# Substitutions in a minibinder against a Wolbachia leucine-rich repeat protein

The binder covered the N-terminal edge of a leucine-rich repeat domain-containing protein from an unclassified Wolbachia, a surface formed by an exposed strand, a neighbouring helix and nearby loops. All structures and binding outcomes here were computed, and none came from an assay.

Target sequence, possibly a single domain of the protein: MVLVDLLRDRPNTAGLYLTKCKISVEIAKELAKLKNLTSLYLSECKISVEVAKELAEFKNLTSLNLTQCEISVEVVKELAELKNLTSLSLFECKVSVEIAKELTKLTNFTSLGLVRCEISNEAAK

Starting minibinder, 66 residues: SMKEFLEREDEWEEILFKYKKETEKGKKLLIIARTKNGDIEVGIKAEGFSDEELLKAIEVVKKYIN

Predicted structure:
């Protein structure tokens, strides 16, 4: 494991970026224990419904960003339990009509973005 | 916001490009990005991490976030 420590010139919120991870329930529980974590960035990750339930235990998460992630309607329903979420971004994800409908149930967000997302033809059929 | 998301993706790609040789060798990266005022963003390039390896990475992250 290589530790890369960078100094940046602009403010960050406390955030965690995971790329190409299979996140277990045990890992999700440990992530939820990070007191200062307000932003989560997931790229090319597989998220089960069970993991989404554990992520919903985050009380401080305000920003969730998903890139090329495989998500289900059931996962979105669990993420809707994040009452403090104000920013949700989906980049290059497959989004069914059912998933889009569930996304409208998120409250109080100042930003919702879908960029280069594939709208599922199977849902449209 | 979408603007903030796109800026994050651009910056993340820039970091990964700097460490391309390490990731192409299959090395697993833990990236800590900090500001002068102590804000922290943590990144894990984690393709092929076992649960044990990922837990160890989270233990390191706790030293920076908690």
């Amino acid at each position: 494991m290589v530790l890369v420590d960078l100094l940046r010139d602009r403010p960050n919120t406390a955030g965690l970026y995971l790329t190409k991870c299979k996140i277990s329930v045990e890992i999700a529980k440990e992530l939820a224990k990070l007191k200062n974590l307000t932003s989560l960035y997931l790229s090319e990750c597989k998220i089960s419904v069970e993991v989404a339930k554990e992520l919903a235990e985050f009380k401080n998460l305000t920003s969730l960003n998903l890139t090329q992630c495989e998500i289900s309607v059931e996962v979105v329903k669990e993420l809707a339990e994040l009452k403090n979420l104000t920013s949700l971004s989906l980049f290059e994800c497959k989004v069914s009509v059912e998933i889009a409908k569930e996304l409208t149930k998120l409250t109080n967000f100042t930003s919702l973005g879908l960029v280069r997302c594939e709208i599922s033809n199977e849902a449209a059929k | 916001s979408m603007k903030e998301f796109l800026e994050r993706e651009d910056e993340w790609e820039e970091i990964l490009f700097k460490y391309k040789k390490e990731t192409e060798k299959g090395k697993k990266l833990l990236i800590i990005a900090r500001t002068k005022n102590g804000d922290i963003e943590v990144g894990i390039k984690a393709e092929g991490f076992s649960d044990e390896e990922l837990l160890k990475a989270i233990e390191v992250v706790k030293k920076y976030i908690n």

In the starting model, the binder's third strand paired with target G15 to T19, and its second helix lay against target I27, E30, L31 and L34. Its second strand ran alongside the target's N-terminus, while its first helix reached across the repeats to target F91 and V115. Each variant was built on the running best, initially this design. Residues belong to the binder unless labelled as the target's.

## The paired strand and the second helix

When we introduced I44K/L54Q, what we saw was looser predicted binding. I44 had rested against target L16 and L18, and L54 against target I27. The variant could not be placed reliably, so its contacts were unknown. Polar side chains probably suited this hydrophobic patch poorly, though neither substitution was tested alone.

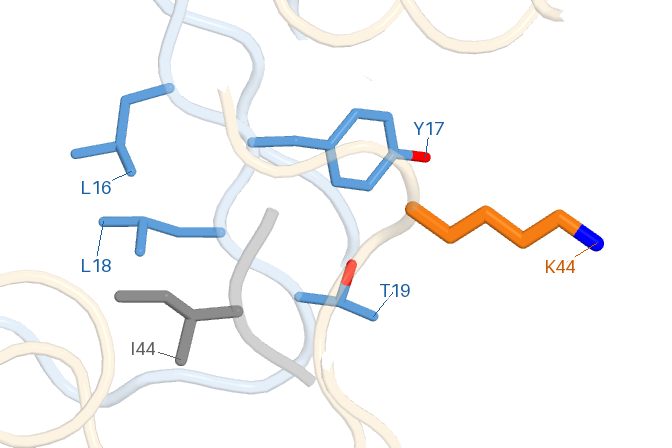
I44K laid onto the earlier pose beside target L16, Y17, L18 and T19, with the old side chain gray, the new one orange and target residues blue. The close-ups each come from a single predicted structure, whose polar contacts are dashed; the text counts only contacts that most of the models share.

The outcome of E41D/I65L was no real change in predicted binding. E41 had touched target G15, whereas D41 only grazed target G15 and Y41. L65 kept the backbone hydrogen bond to target N36 and added contact with target A14 and L34. The pair brought no net benefit and was not kept.

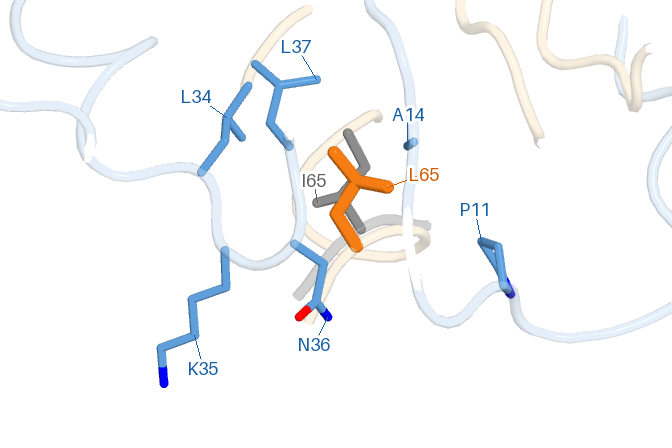
I65L near target A14, L34, K35 and N36.

With the running best as the baseline, K45D/G48A raised predicted affinity. K45 had sat close to the like charge of target K20. D45 removed that pairing while still touching target T19, and A48 made no lasting contact where glycine had brushed target K20. Charge relief was a plausible explanation, but the substitutions were not separated, and the binder's own K20 now approached target K20. Both were carried forward.

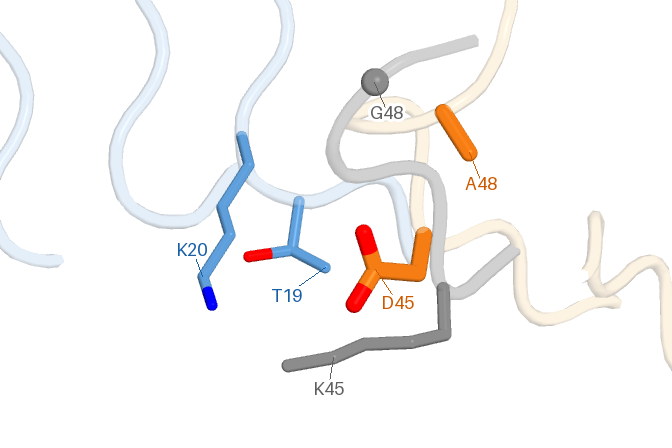
K45D/G48A beside target T19 and K20.

When D51K was introduced, the modelled complex was no tighter or weaker. D51 had only skimmed target S24 and I27, while the longer lysine lay against target I27. That extra contact gave no evident advantage, and D51 stayed.

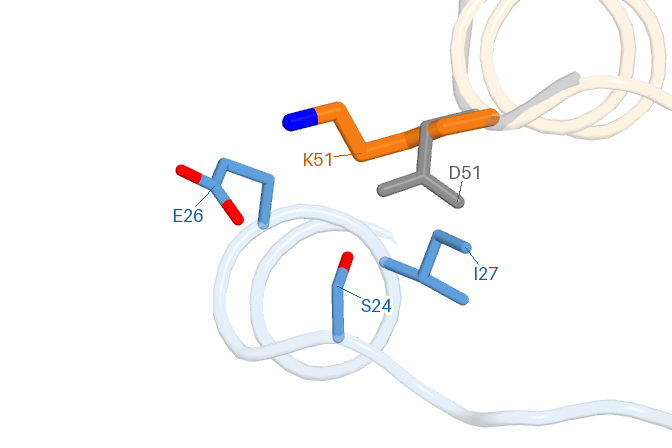
D51K near target S24, E26 and I27.

Variant E41D, scored against the target, showed a gain in predicted affinity and became the running best. Glutamate had made only glancing contact with target G15, whereas aspartate formed a salt bridge with target R8. D39 and E47 also made new hydrogen bonds to the target backbone. The shorter acid may have helped the strand settle, although it had shown neither this bridge nor a gain alongside I65L on the starting design.

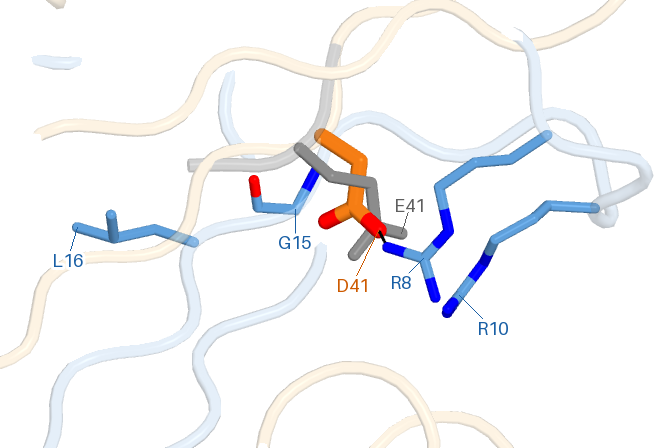
E41D among target R8, R10, G15 and L16.

## The loop after the paired strand

When we introduced A46I, we saw much looser predicted binding. A46 had shared a backbone hydrogen bond with target T19 and tucked its methyl group against target C21. No reliable pose emerged with isoleucine, suggesting that a branched side chain did not fit where the backbones ran so close.

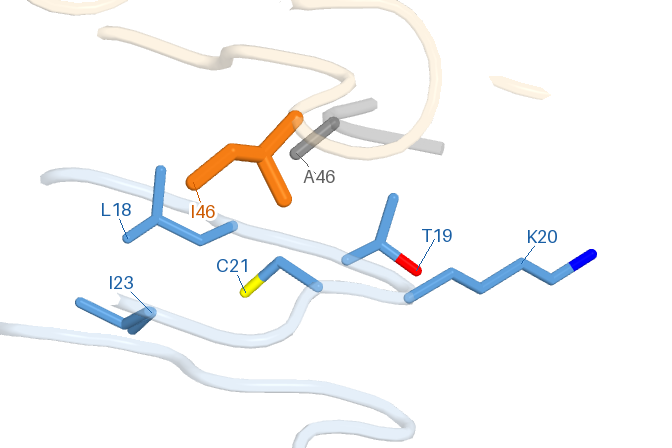
A46I beside target L18, T19, K20, C21 and I23.

The outcome of A46L was a large loss of predicted binding, again without a dependable pose. Leucine branches farther from the backbone than isoleucine, yet did no better at the site by target T19 and C21. Size therefore seemed the likelier obstacle, and alanine was retained.

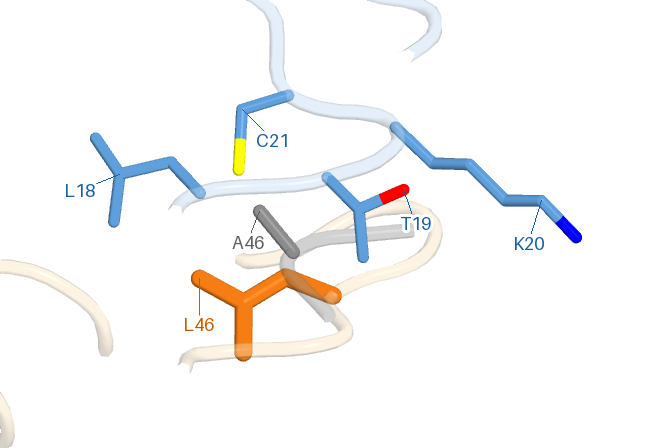
A46L beside target L18, T19, K20 and C21.

## The first helix, inner strands and flanking positions

Against the running best, W12F/D51E lowered predicted affinity. F12 still met target Y17, as tryptophan had. E51 kept the hydrogen bond to target S24 that D51 made in this model, and also reached target I27. Elsewhere, M2 lost contact with target S89, and E9 no longer lay against target Y17. The smaller ring may have supported the first helix less well, but its effect was not isolated.

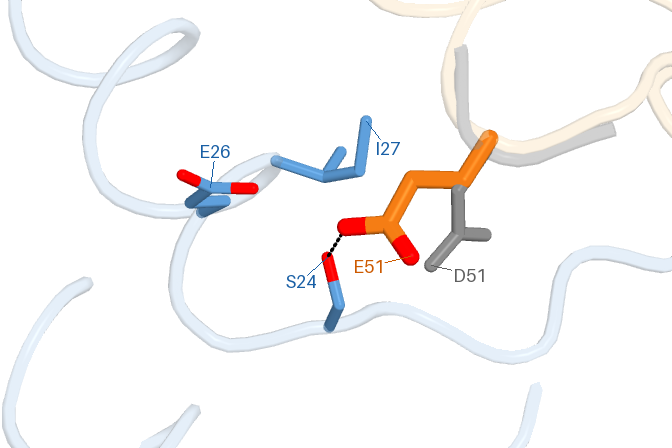
D51E near target S24, E26 and I27.

When I32L/A33P was introduced, the complex was predicted to be far weaker. I32 had touched target L3 and paired with the backbone of target V4, while A33 had contacted target R8. The variant's placement was too uncertain to read. Proline lacks a backbone NH and often disrupts strands, making it the likelier cause, though leucine could have contributed.

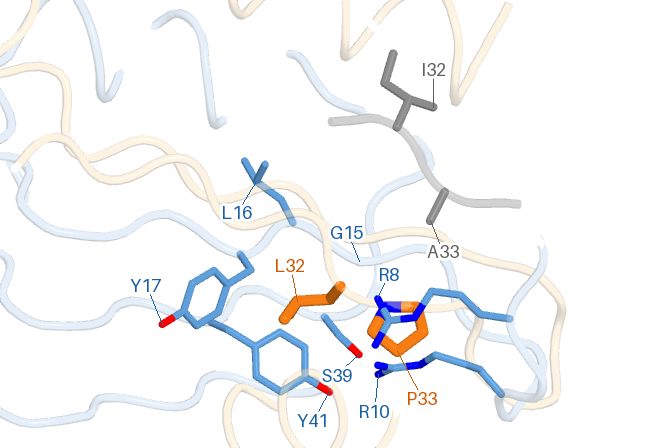
I32L/A33P laid onto the earlier pose near target R8, R10, G15, L16 and Y17.

Variant E9K showed essentially no change in predicted affinity and was not kept. Glutamate had hydrogen-bonded to target Y17, S43 and T67, whereas lysine simply lay against target Y17, T67 and F91. The salt bridge from D41 to target R8 also disappeared. Either these polar contacts were dispensable or the new packing offset them.

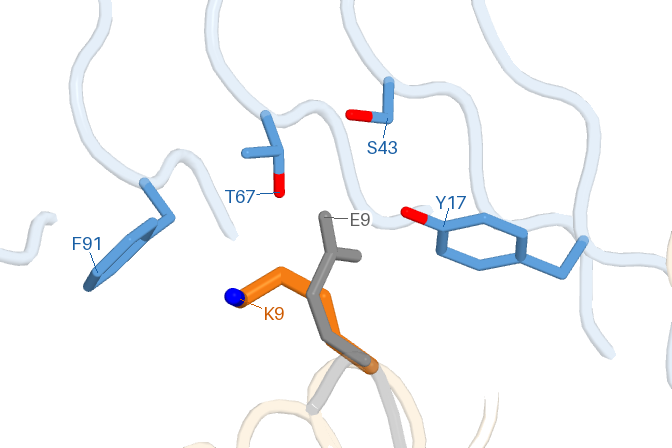
E9K among target Y17, S43, T67 and F91.

When we introduced I15V/I40L, we saw looser predicted binding. I15 had reached target L6 and R8, but the shorter valine held no persistent contact. L40 preserved the backbone hydrogen bond to target G15, while neighbouring D39 lost its bond to the backbone of target T13. Lost packing or a disturbed strand could each have been responsible.

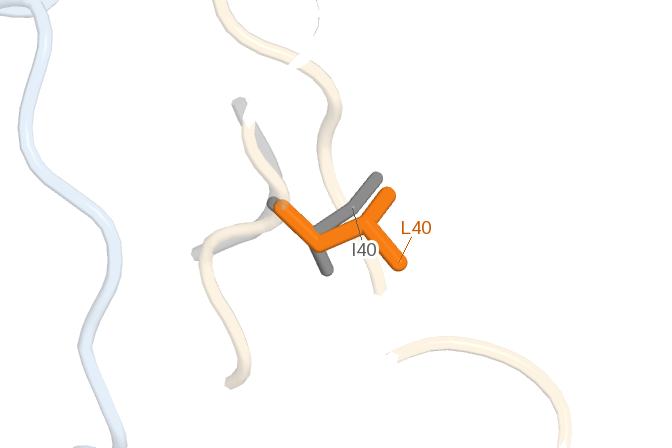
I40L, with no target residue close enough to draw.

The outcome of K25N was no real change in predicted binding. Neither side chain at this loop position engaged the target consistently, which fitted the neutral result. K25 stayed.

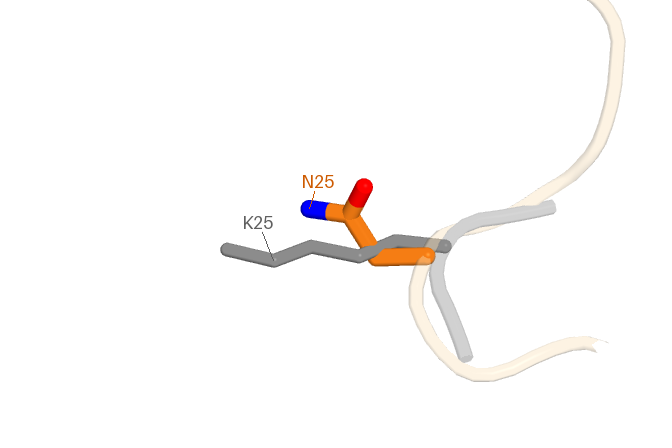
K25N, with no target residue close enough to draw.

Relative to the running best, W12L lowered predicted affinity. Leucine lost tryptophan's contact with target Y17, which F5 now touched, and M2 left target S89, G113 and V115. Together with the earlier phenylalanine variant, this suggested that the large indole ring helped hold this arrangement of the first helix.

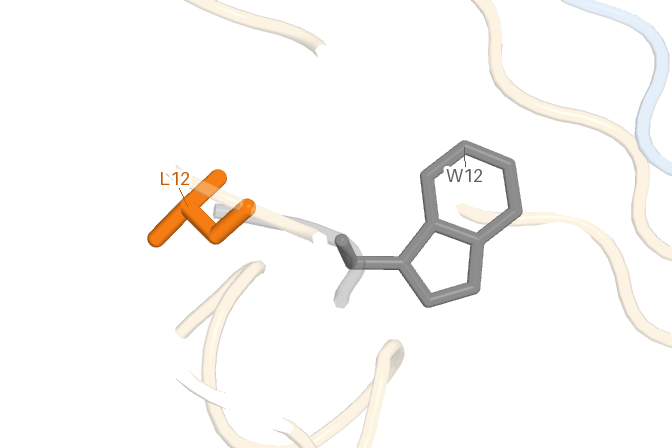
W12L, with the old binder laid onto the new pose and no target residue close enough to draw.

When D39N was introduced, predicted binding was about the same. Aspartate had touched target N12 and T13 and hydrogen-bonded to the latter's backbone. Asparagine bonded to target N12 instead, so a neutral polar group seemed adequate. The D41 salt bridge again vanished without evident cost, casting doubt on it as the sole reason for the E41D gain. D39 stayed.

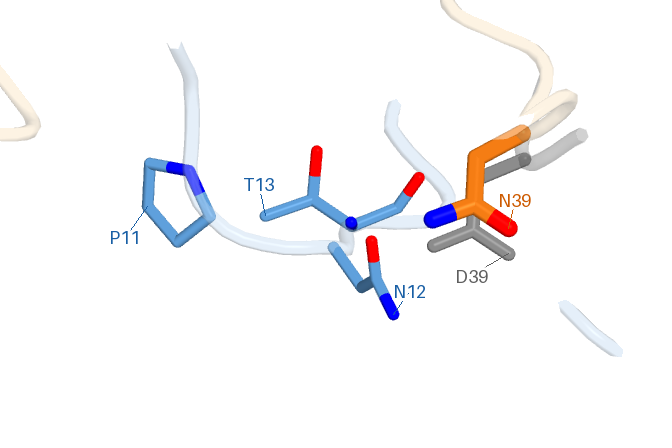
D39N beside target P11, N12 and T13.

## Around the target's helix and R10 loop

Variant E59I showed no real change in predicted affinity. It removed a negative charge near target E30, but isoleucine scarcely reached that residue, and E47 lost its backbone bond to target K20. Relieving this like-charge pairing did not evidently help, and E59 stayed.

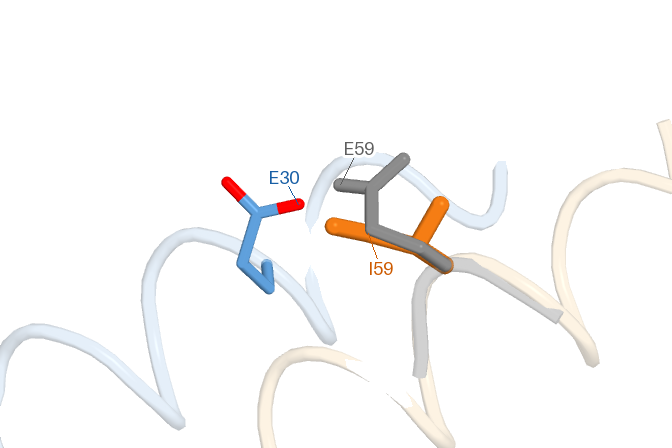
E59I beside target E30.

When we introduced T35V/Y64H, we saw looser predicted binding. Valine lost threonine's contact with target R10. Where Y64 had only brushed target L3, histidine contacted target L7 and R8 and hydrogen-bonded to the former's backbone. The pose shifted, taking M2 away from target S89, G113 and V115 and bringing E4 near the like charge of target E92. Neither substitution could be blamed individually.

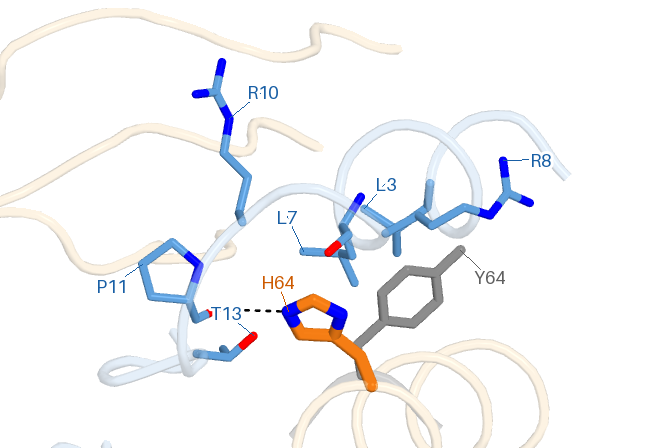
Y64H near target L3, L7, R8 and R10.

The outcome of T35K was a large gain in predicted binding, and it became the running best. Lysine gave up the contact with target R10 and made no stable one of its own. The pose shifted: M2 left target S89, G113 and V115 for target T19, F5 met target Y17, and D39 gained a hydrogen bond to target T13. The benefit was presumably indirect, and the contacts did not fully explain it. T35V/Y64H had also lost the target R10 contact, and W12L had also brought F5 to target Y17, yet both had fared worse.

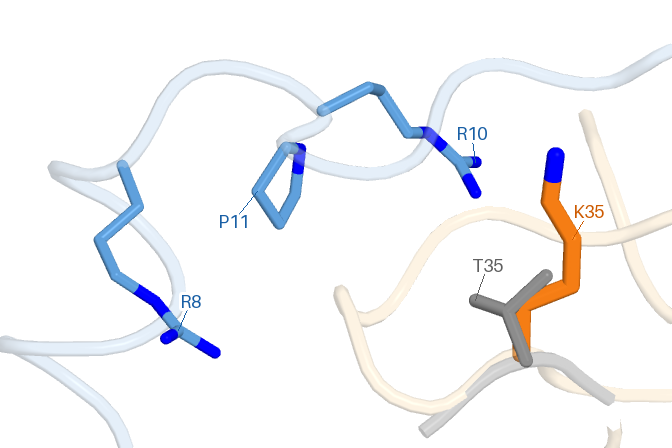
T35K near target R8, R10 and P11.

## The first helix and the repeat face

With the running best as the baseline, L6E sharply lowered predicted affinity. Leucine had no sustained target contact in this pose, whereas glutamate lay against target F91. The pose shifted, with M2 returning to target G113 and V115, M2 leaving target T19, and F5 leaving target Y17. The added charge may have disturbed the helix's packing and undone its favourable placement, so L6 was retained.

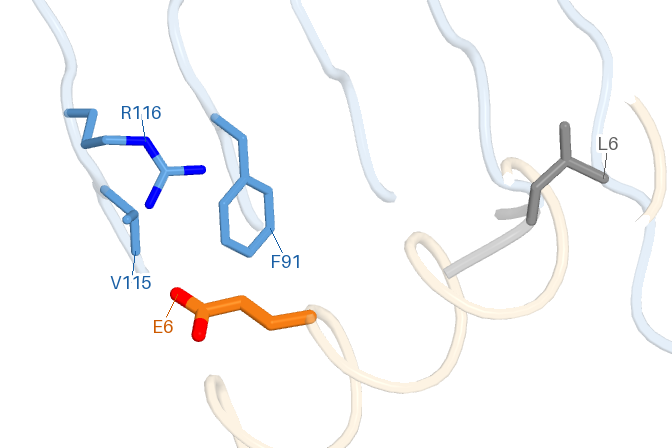
L6E, with the old binder laid onto the new pose, near target F91, V115 and R116.

## What this target wants from a binder

The best design overall carried T35K/E41D/K45D/G48A. Its predicted binding was far better than that of the starting design, and its interface was modelled with confidence.

Final sequence: SMKEFLEREDEWEEILFKYKKETEKGKKLLIIARKKNGDIDVGIDAEAFSDEELLKAIEVVKKYIN

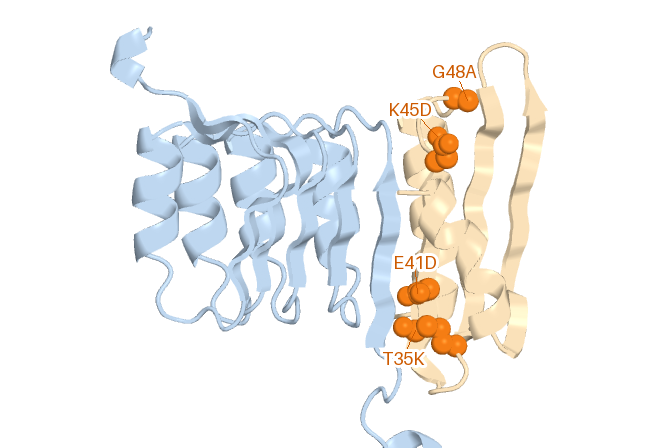
The final complex, with the target pale blue, the binder pale orange and side chains that differ from the start as orange spheres.

The predictions favoured a binder that extended the target's sheet, with I40, V42, I44 and A46 hydrogen-bonded to the backbone from target T13 to T19. Hydrophobic V42 and I44 covered target L16 and L18, and position 46 needed to stay small beside target C21. Near target K20, the favoured combination was acidic D45 with A48, while E47 supplied a salt bridge. Position 39 accepted either aspartate or asparagine.

On the second helix, the models favoured nonpolar L54, L55, I58, V61 and I65 over the patch formed by target I27, L31 and L34, with K62 paired to target E30. Most of these were never varied, so their roles rested on contacts alone. In the best pose, the first helix sat by the paired strand, with M2 at target T19 and F5 and R8 at target Y17.

The predictions also favoured K35, D41 and L6, although none held a steady target contact in the final model, and preferred W12 in the earlier pose where it was tested. They argued against bulk at position 46, glutamate at position 6, the polar pair I44K/L54Q and the proline-bearing pair I32L/A33P. Charge changes at positions 9, 51 and 59 made little predicted difference.